A binding site made mostly of helices poses a problem of mixed chemistry. Oily side chains, which tend to be buried, lie beside charged and polar ones that need water or a partner, and a binder has to suit both. Here the target is the Brassica protein BnaC03g15900D, or possibly one domain of it, and the binder is a nanobody. All structures and binding effects below are computed, not measured, and may be mistaken.

Target: MADEATRTAFLEIQASMIDLTGKLKQVQTQMRNKEGDRKRAYLTLEELRPLPEDTNTYKSIGRTFLLEPKSVLEAEQEQKFKDSEATIASLQTSKENLEKKIAEVENSLKELLQQEPGIARQIMSMSM

Starting nanobody: DVQLVESGGGLVNPGGSLRLSCAASGRSFSLYSMGWFRQAPGKEREFVVAIFDGVLRKDAVSLEGRFTISRDNAKNTVYLQINSLRPEDTAVYYCASALFIGPPLLPDEDPYLYWGQGTLVTVSS

Predicted complex (target, then binder):
């Protein structure tokens, strides 16, 4: 039989895992978005590089196009690539930290289930 | 780091049966709730059934009990038995895992952190 303190500990572990899951999904989504940004910058650079420097190149600004020198467009894309790489690296560190916290909570849950093997069933039957 | 790989999909006749498998790798498999979702062409992915600890399970009411989940912790594998197959069951079936104990919010993928790449089930019309 689980006492109130044990049930409270179980529910706190569940709340922690819900919170950590949401944060990790957010980081993964941000990483996918930044990986897309990096790829678009890379592909744009591959399109620009073989063009002569005096090629008329245009930048989309809302619903219009503005003439912009090729070298400026290349520099902008190189900067976007570098910024995306830096952001991806920062997000990878955040992901690793969140994964460590998840492992800590996994261990806490394992210990609790060893003490009270039936608590998950008891809580699910009560908290619906 | 948990990885899930589904298998067992294929082409089946209406009224037939199929058993899908989901092999899990990584630590703490027995602590995870395991679920099956499906996505039919042109539709949003929907919840099918879930299980925790081999005993605790919840399934979508609209499936009329035709979908049965089971779990073998020794093999780190989850199974989905699909009976009385209908053409509307044609979908990509996904295995997913969540490290929390409680009913998933319907229709809600948010609790599920790890996902497989899916296996296609086609029921001929």

Residues are numbered sequentially along each chain, not by an antibody scheme. Mutations are always in the binder, and each candidate is compared with the working design, the best so far.

What does G102V/L113F do? In the CDR3 loop, G102 grazes target Q14 and M124, while binder L113 rests on target T21 and L24.

Result: The candidate ranks lower, with no reliable pose. Both mutations add bulk, so crowding is possible, but neither can be singled out.

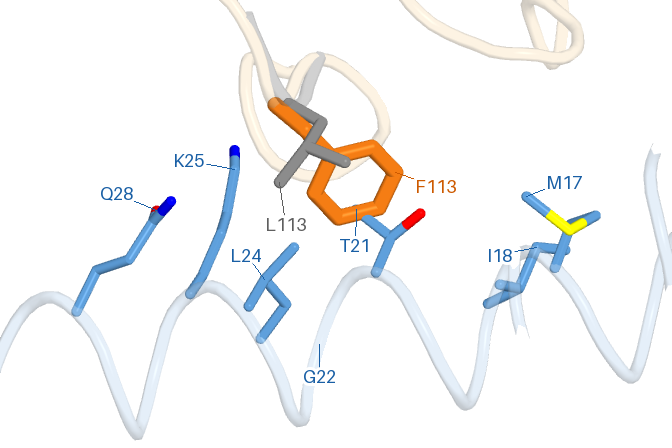
L113F overlaid on the earlier pose near target T21, L24 and K25, with the old side chain gray, the new one orange and target residues blue. Dashes in these pictures mark polar contacts in a single prediction; only those that persist from model to model count as bonds in the text.

How about S28R/E109D? S28 in CDR1 brushes target E106 and K110, and the backbone of binder E109 hydrogen-bonds to target K25.

Result: The ranking is essentially unchanged. R28 only skims target A103, E106 and N107, forming no salt bridge. D109 keeps the bond to K25, as a backbone contact can with a shorter side chain.

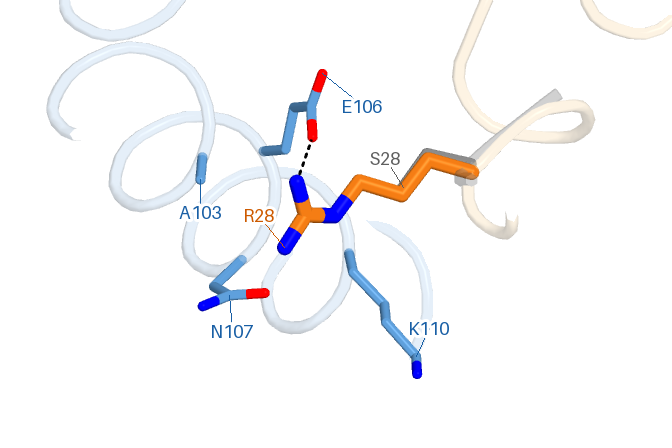
S28R beside target A103, E106, N107 and K110.

What follows from P103N/L113I? P103 in CDR3 lightly touches target M124, and binder L113 covers target T21 and L24.

Result: The calculation is about indifferent. N103 stays peripheral, and I113 holds T21 but loses L24. A similarly sized hydrophobe seems tolerable here.

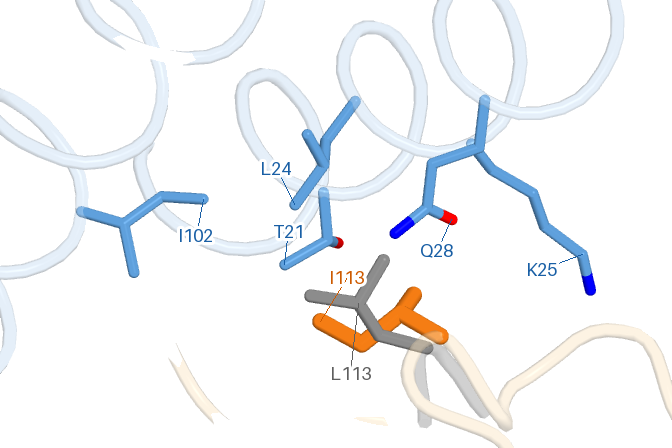
L113I near target T21, L24 and K25.

And L31R/P103L/L113I? Positions 103 and 113 start as before, while L31 in CDR1 lies against target L109 and K110.

Result: This set is strongly disfavored and yields no dependable pose. Since L113I was tolerated earlier, suspicion falls on the other two. Arginine would bring positive charge close to target K110.

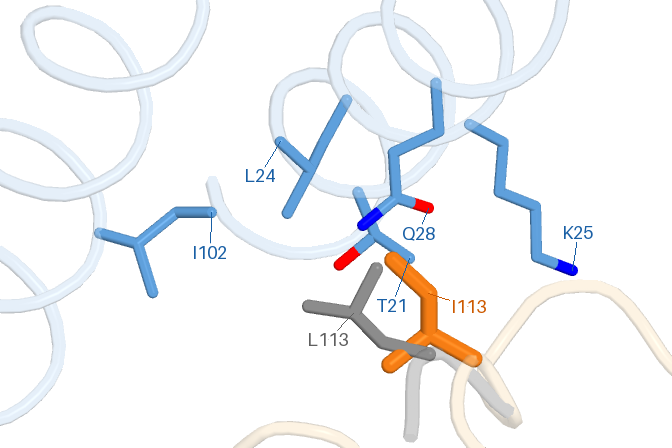
L113I among target T21, L24, Q28 and I102.

What happens with L31W/L113Y? These leucines meet the target at L109 and K110, and at T21 and L24, respectively.

Result: Binding is predicted to be impaired, and the pose is uncertain. Large rings may not fit one or both leucine sites.

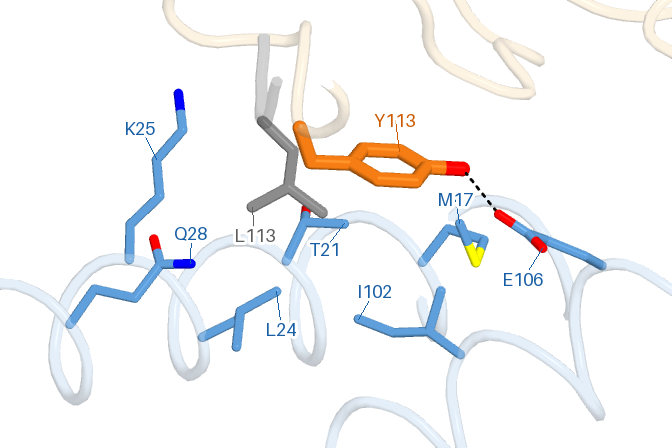
L113Y near target M17, T21, L24 and I102.

How does D53A/P111L fare? D53 in CDR2 has no lasting target contact, and P111 in CDR3 just reaches target T21 and K25.

Result: The pair ranks higher and becomes the working design. L111 packs against target I18, while A53 still makes no steady contact. Binder Y32 and F100 gain packing on target E106 and L109, though binder L56 leaves R121. Covering the oily I18 is a plausible benefit, but D53A could help indirectly.

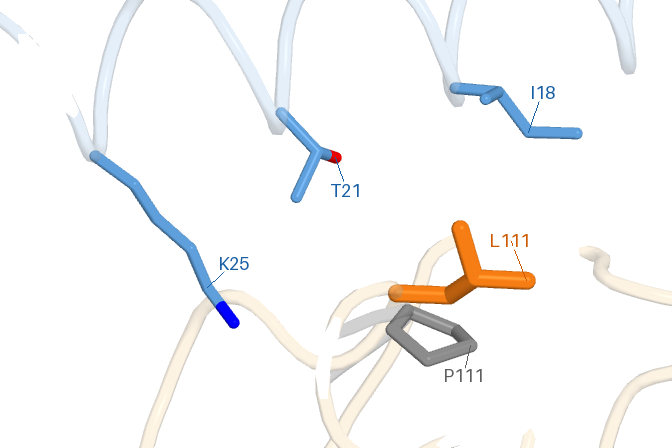
P111L with target I18, T21 and K25.

What about Y32K/L105S? Y32 in CDR1 hydrogen-bonds to and leans on target E106, and L105 in CDR3 grazes target Q14 and I18.

Result: The calculation favors it, and both mutations are carried forward. K32 forms a salt bridge with E106, while S105 only brushes I18. Binder L99 and F100 gain target I102 and M17, though binder E109 loses its bond to K25. The charge pair may help, as may removing a little-used hydrophobe.

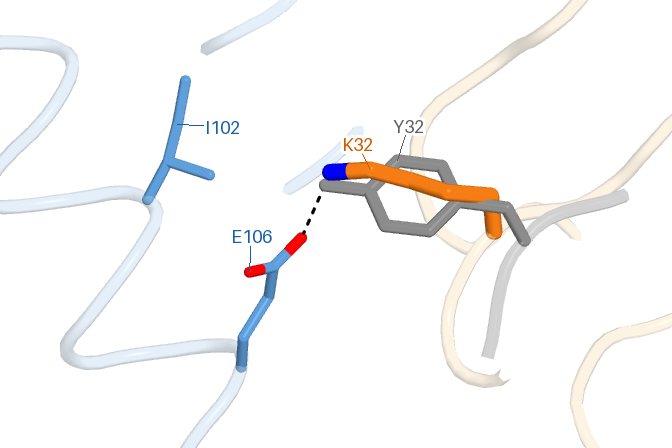
Y32K beside target I102 and E106.

Where does L111F/Y112F/L113N lead? L111 sits on target I18, Y112's backbone bonds to target K25, and binder L113 now spans target T21, L24 and K25.

Result: It ranks far lower, without a trustworthy pose. Asparagine may poorly replace leucine's nonpolar surface, although three adjacent mutations blur the cause.

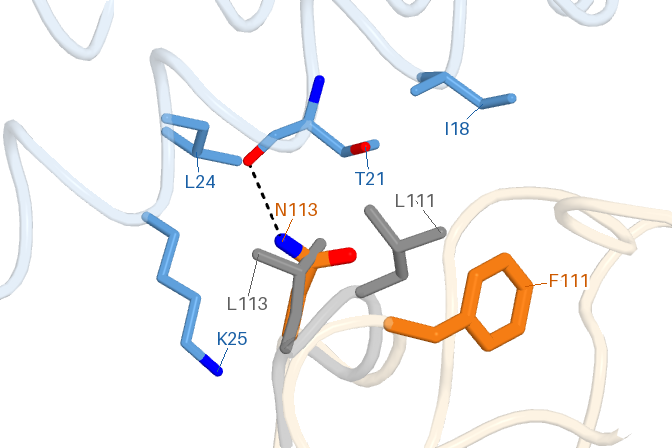
L113N and L111F near target I18, T21, L24 and K25.

What comes of G54D/L56R/P103F? G54 and L56 in CDR2 have no steady target contacts at this stage, and P103 lies against target M124.

Result: The trio is predicted to improve binding and joins the working design. F103 packs on M124, D54 just reaches target R121, and R56 finds no regular partner. Binder D1 gains a salt bridge to target K95, and binder L31 and F52 pick up target K110 and L109. Aromatic rings pair well with methionine, but the credit cannot be divided.

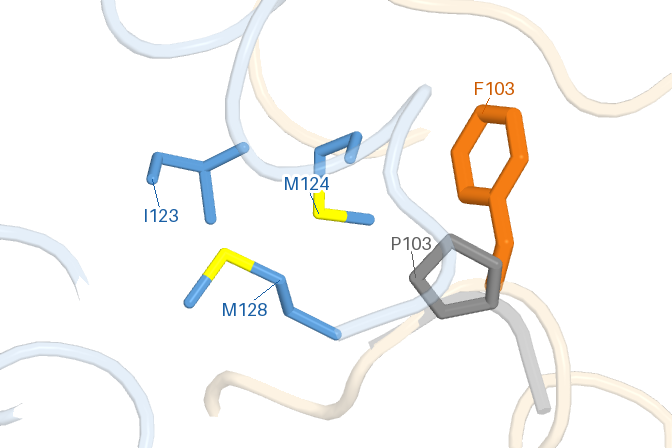
P103F next to target I123, M124 and M128.

How does I101Y/G102E compare? I101 skims target Q14, I18 and M124, while G102's backbone now hydrogen-bonds to Q14.

Result: The calculation disfavors it. Y101 takes over the Q14 bond and packs on M124, and binder D54 bridges to target R121. However, E102 scarcely meets Q14, and binder F100 loses M124. The loop may depend on glycine's small size and flexibility.

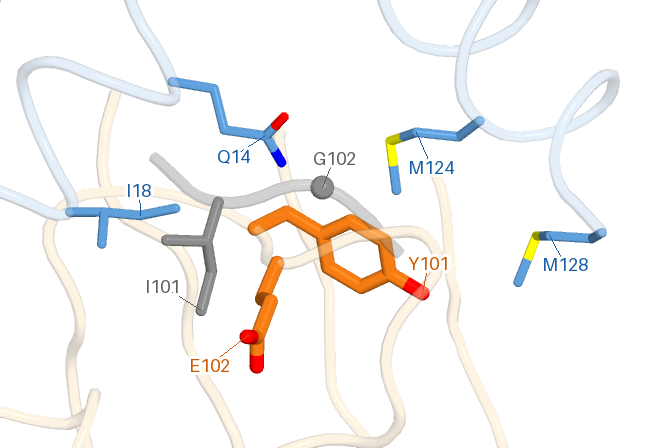
I101Y and G102E near target Q14, I18 and M124.

What is the effect of L111S/Y112F? L111 now lightly touches target I18, T21 and K25, and Y112 bonds to K25 through its backbone.

Result: This candidate ranks lower. F112 preserves the bond, but S111 only grazes T21, and binder V55 and F103 lose target A120 and M124. Less nonpolar cover at 111 may matter, as may the missing tyrosine hydroxyl.

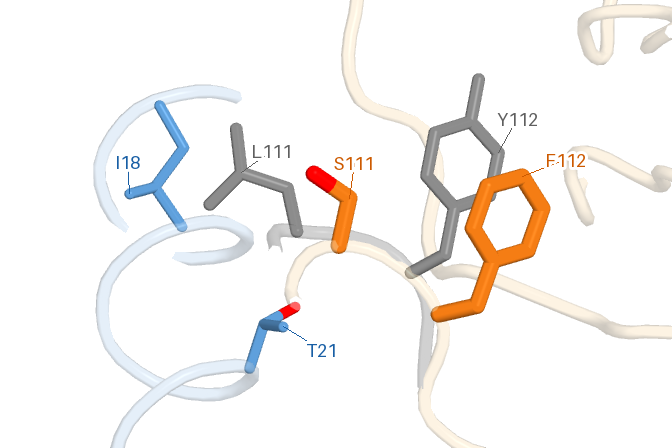
L111S and Y112F by target I18 and T21.

And F103Y/Y112R? F103 rests on target M124, and Y112 supplies its backbone bond to target K25.

Result: Predicted binding is greatly impaired, and no clear pose emerges. Arginine near K25 could be repelled, or the added hydroxyl at 103 could be awkward to bury.

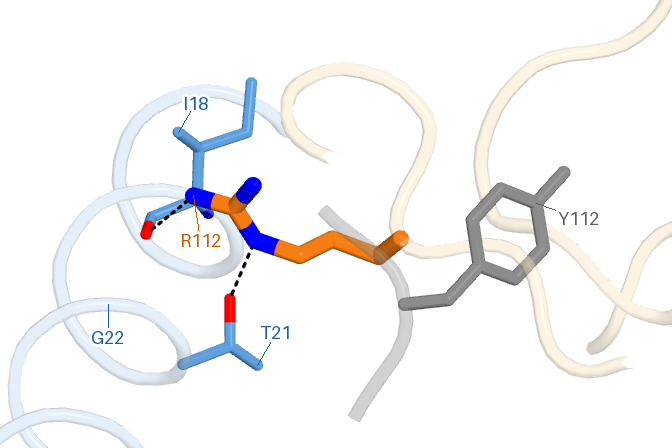
Y112R near target I18, T21 and G22.

What does L31D/G102Q bring? L31 lies against target E106 and K110, and G102 makes the backbone bond to target Q14.

Result: The ranking falls sharply, with no credible pose. Aspartate would trade packing for a negative charge beside E106, while glutamine may strain the loop. Every replacement tried at either position has ranked lower, though always alongside other mutations.

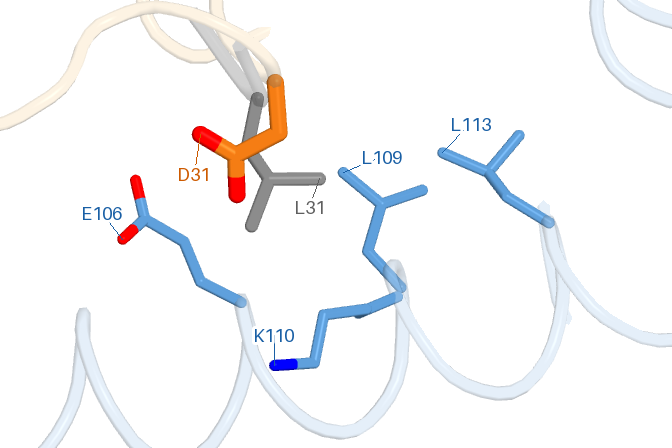
L31D overlaid on the earlier pose, near target E106, L109, K110 and L113.

How about K32Y/F103G? K32 holds the salt bridge to target E106, and F103 covers target M124.

Result: The pair is heavily disfavored. The pose shifts, Y32 returns to hydrogen bonding and packing with E106, and G103 hardly reaches M124. Binder D1 also loses its bridge to target K95. This supports keeping lysine and phenylalanine without separating their contributions.

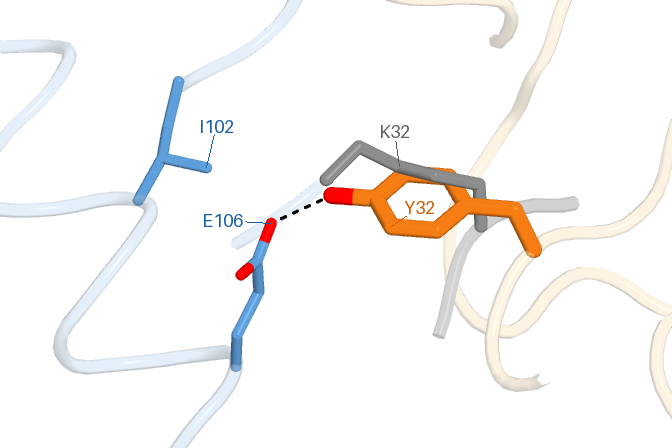
K32Y alongside target I102 and E106.

What happens with F52K/F100I/L113T? F52 in CDR2 packs against target L109, L113 and M124. F100 in CDR3 nestles among target F10, I13, Q14, L109 and M124, and binder L113 spans target T21, L24 and K25.

Result: It ranks much lower. In a shifted pose, K52 moves to target S127, I100 has no stable contact, and T113 keeps only L24. Losing so much hydrophobic packing is the likely cause.

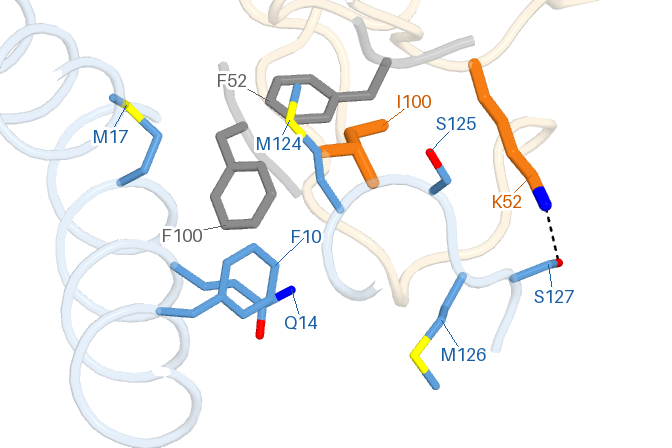
F100I and F52K with target F10, Q14, M124 and S127.

How does V55Y/I101L fare? V55 in CDR2 sits against target A120, R121 and M124, while I101 brushes target Q14, I18 and M124.

Result: The mutations are predicted to impair binding. Y55 makes no steady contact, L101 only grazes Q14, and binder F52 loses target L109 and L113. Tyrosine may be too large for valine's spot.

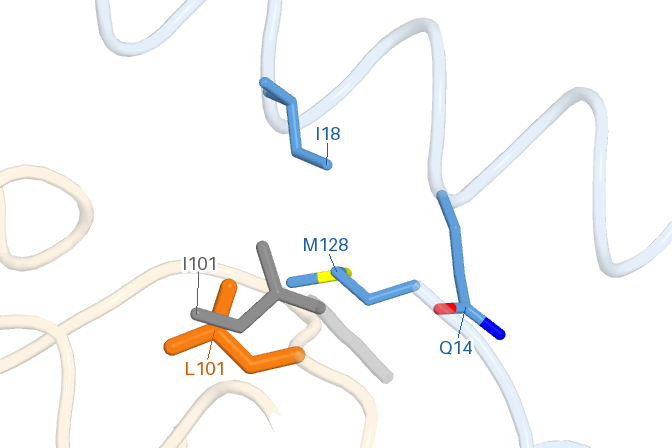
I101L near target Q14, I18 and M128.

What about I101F/L113S? I101 has only glancing contacts with target Q14, I18 and M124, and binder L113 packs along target T21, L24 and K25.

Result: The calculation strongly disfavors this candidate and settles on no reliable pose. Serine echoes the earlier asparagine and threonine at 113, suggesting a need for nonpolar bulk, though F101 may also interfere.

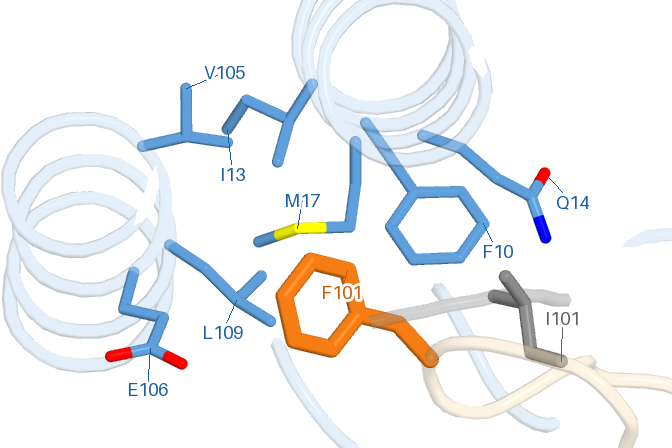
I101F among target F10, I13, Q14 and M17.

What follows from P104V/Y112T? P104 in CDR3 rests on target S127, and Y112's backbone bonds to target K25.

Result: The candidate ranks far lower. T112 keeps its bond, but V104 has no lasting contact, and binder F100 and G102 lose target M124 and the Q14 bond. Proline may brace the loop, although the lost tyrosine ring could matter too.

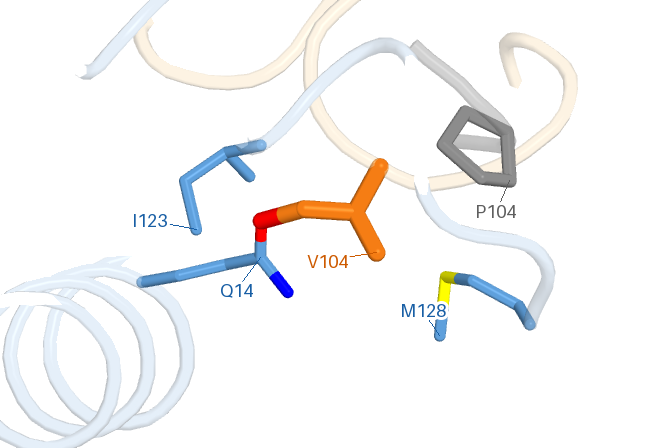
P104V near target Q14, I123 and M128, with the old binder overlaid on the new pose.

The best design overall carries Y32K/D53A/G54D/L56R/P103F/L105S/P111L. It ranks far higher than the start, and its predicted interface is moderately confident.

Final nanobody: DVQLVESGGGLVNPGGSLRLSCAASGRSFSLKSMGWFRQAPGKEREFVVAIFADVRRKDAVSLEGRFTISRDNAKNTVYLQINSLRPEDTAVYYCASALFIGFPSLPDEDLYLYWGQGTLVTVSS

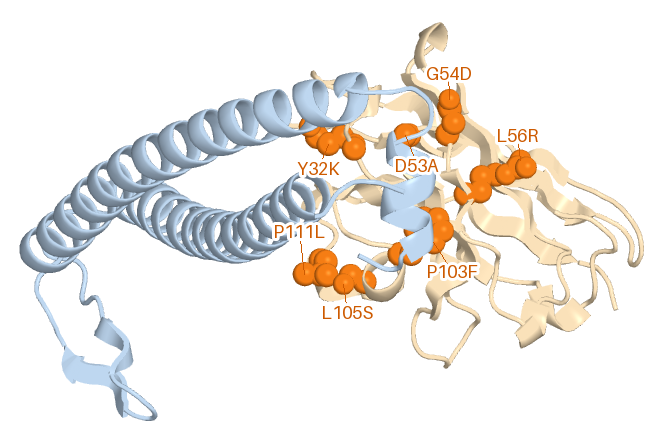
The whole final complex, with the target pale blue, the binder pale orange and side chains that differ from the start as orange spheres.

What does this target want? The predictions favor a hydrophobic center, with binder F52, F100 and F103 gathered around target M124 and F100 reaching F10, I13 and L109. Around it they favor aliphatic side chains: binder V55 at target A120, L99 at M17 and I102, L31 at E106 and K110, L113 at T21 and L24, and L111 near I18.

The favored polar contacts are binder K32 paired with target E106, binder D1 with K95, a hydrogen bond from binder S28 to E106, and backbone bonds from binder G102 to Q14 and from D110 and Y112 to K25. Glycine at 102 and proline at 104 appear to suit the loop's shape, and tyrosine remains preferred at 112.

On the binder, the predictions argue against charge or a large ring at 31, polar or aromatic residues at 113, a bulky residue at 55, added side chains at 102, and giving up the central phenylalanines. Because every candidate combines mutations, each of these preferences is an inference.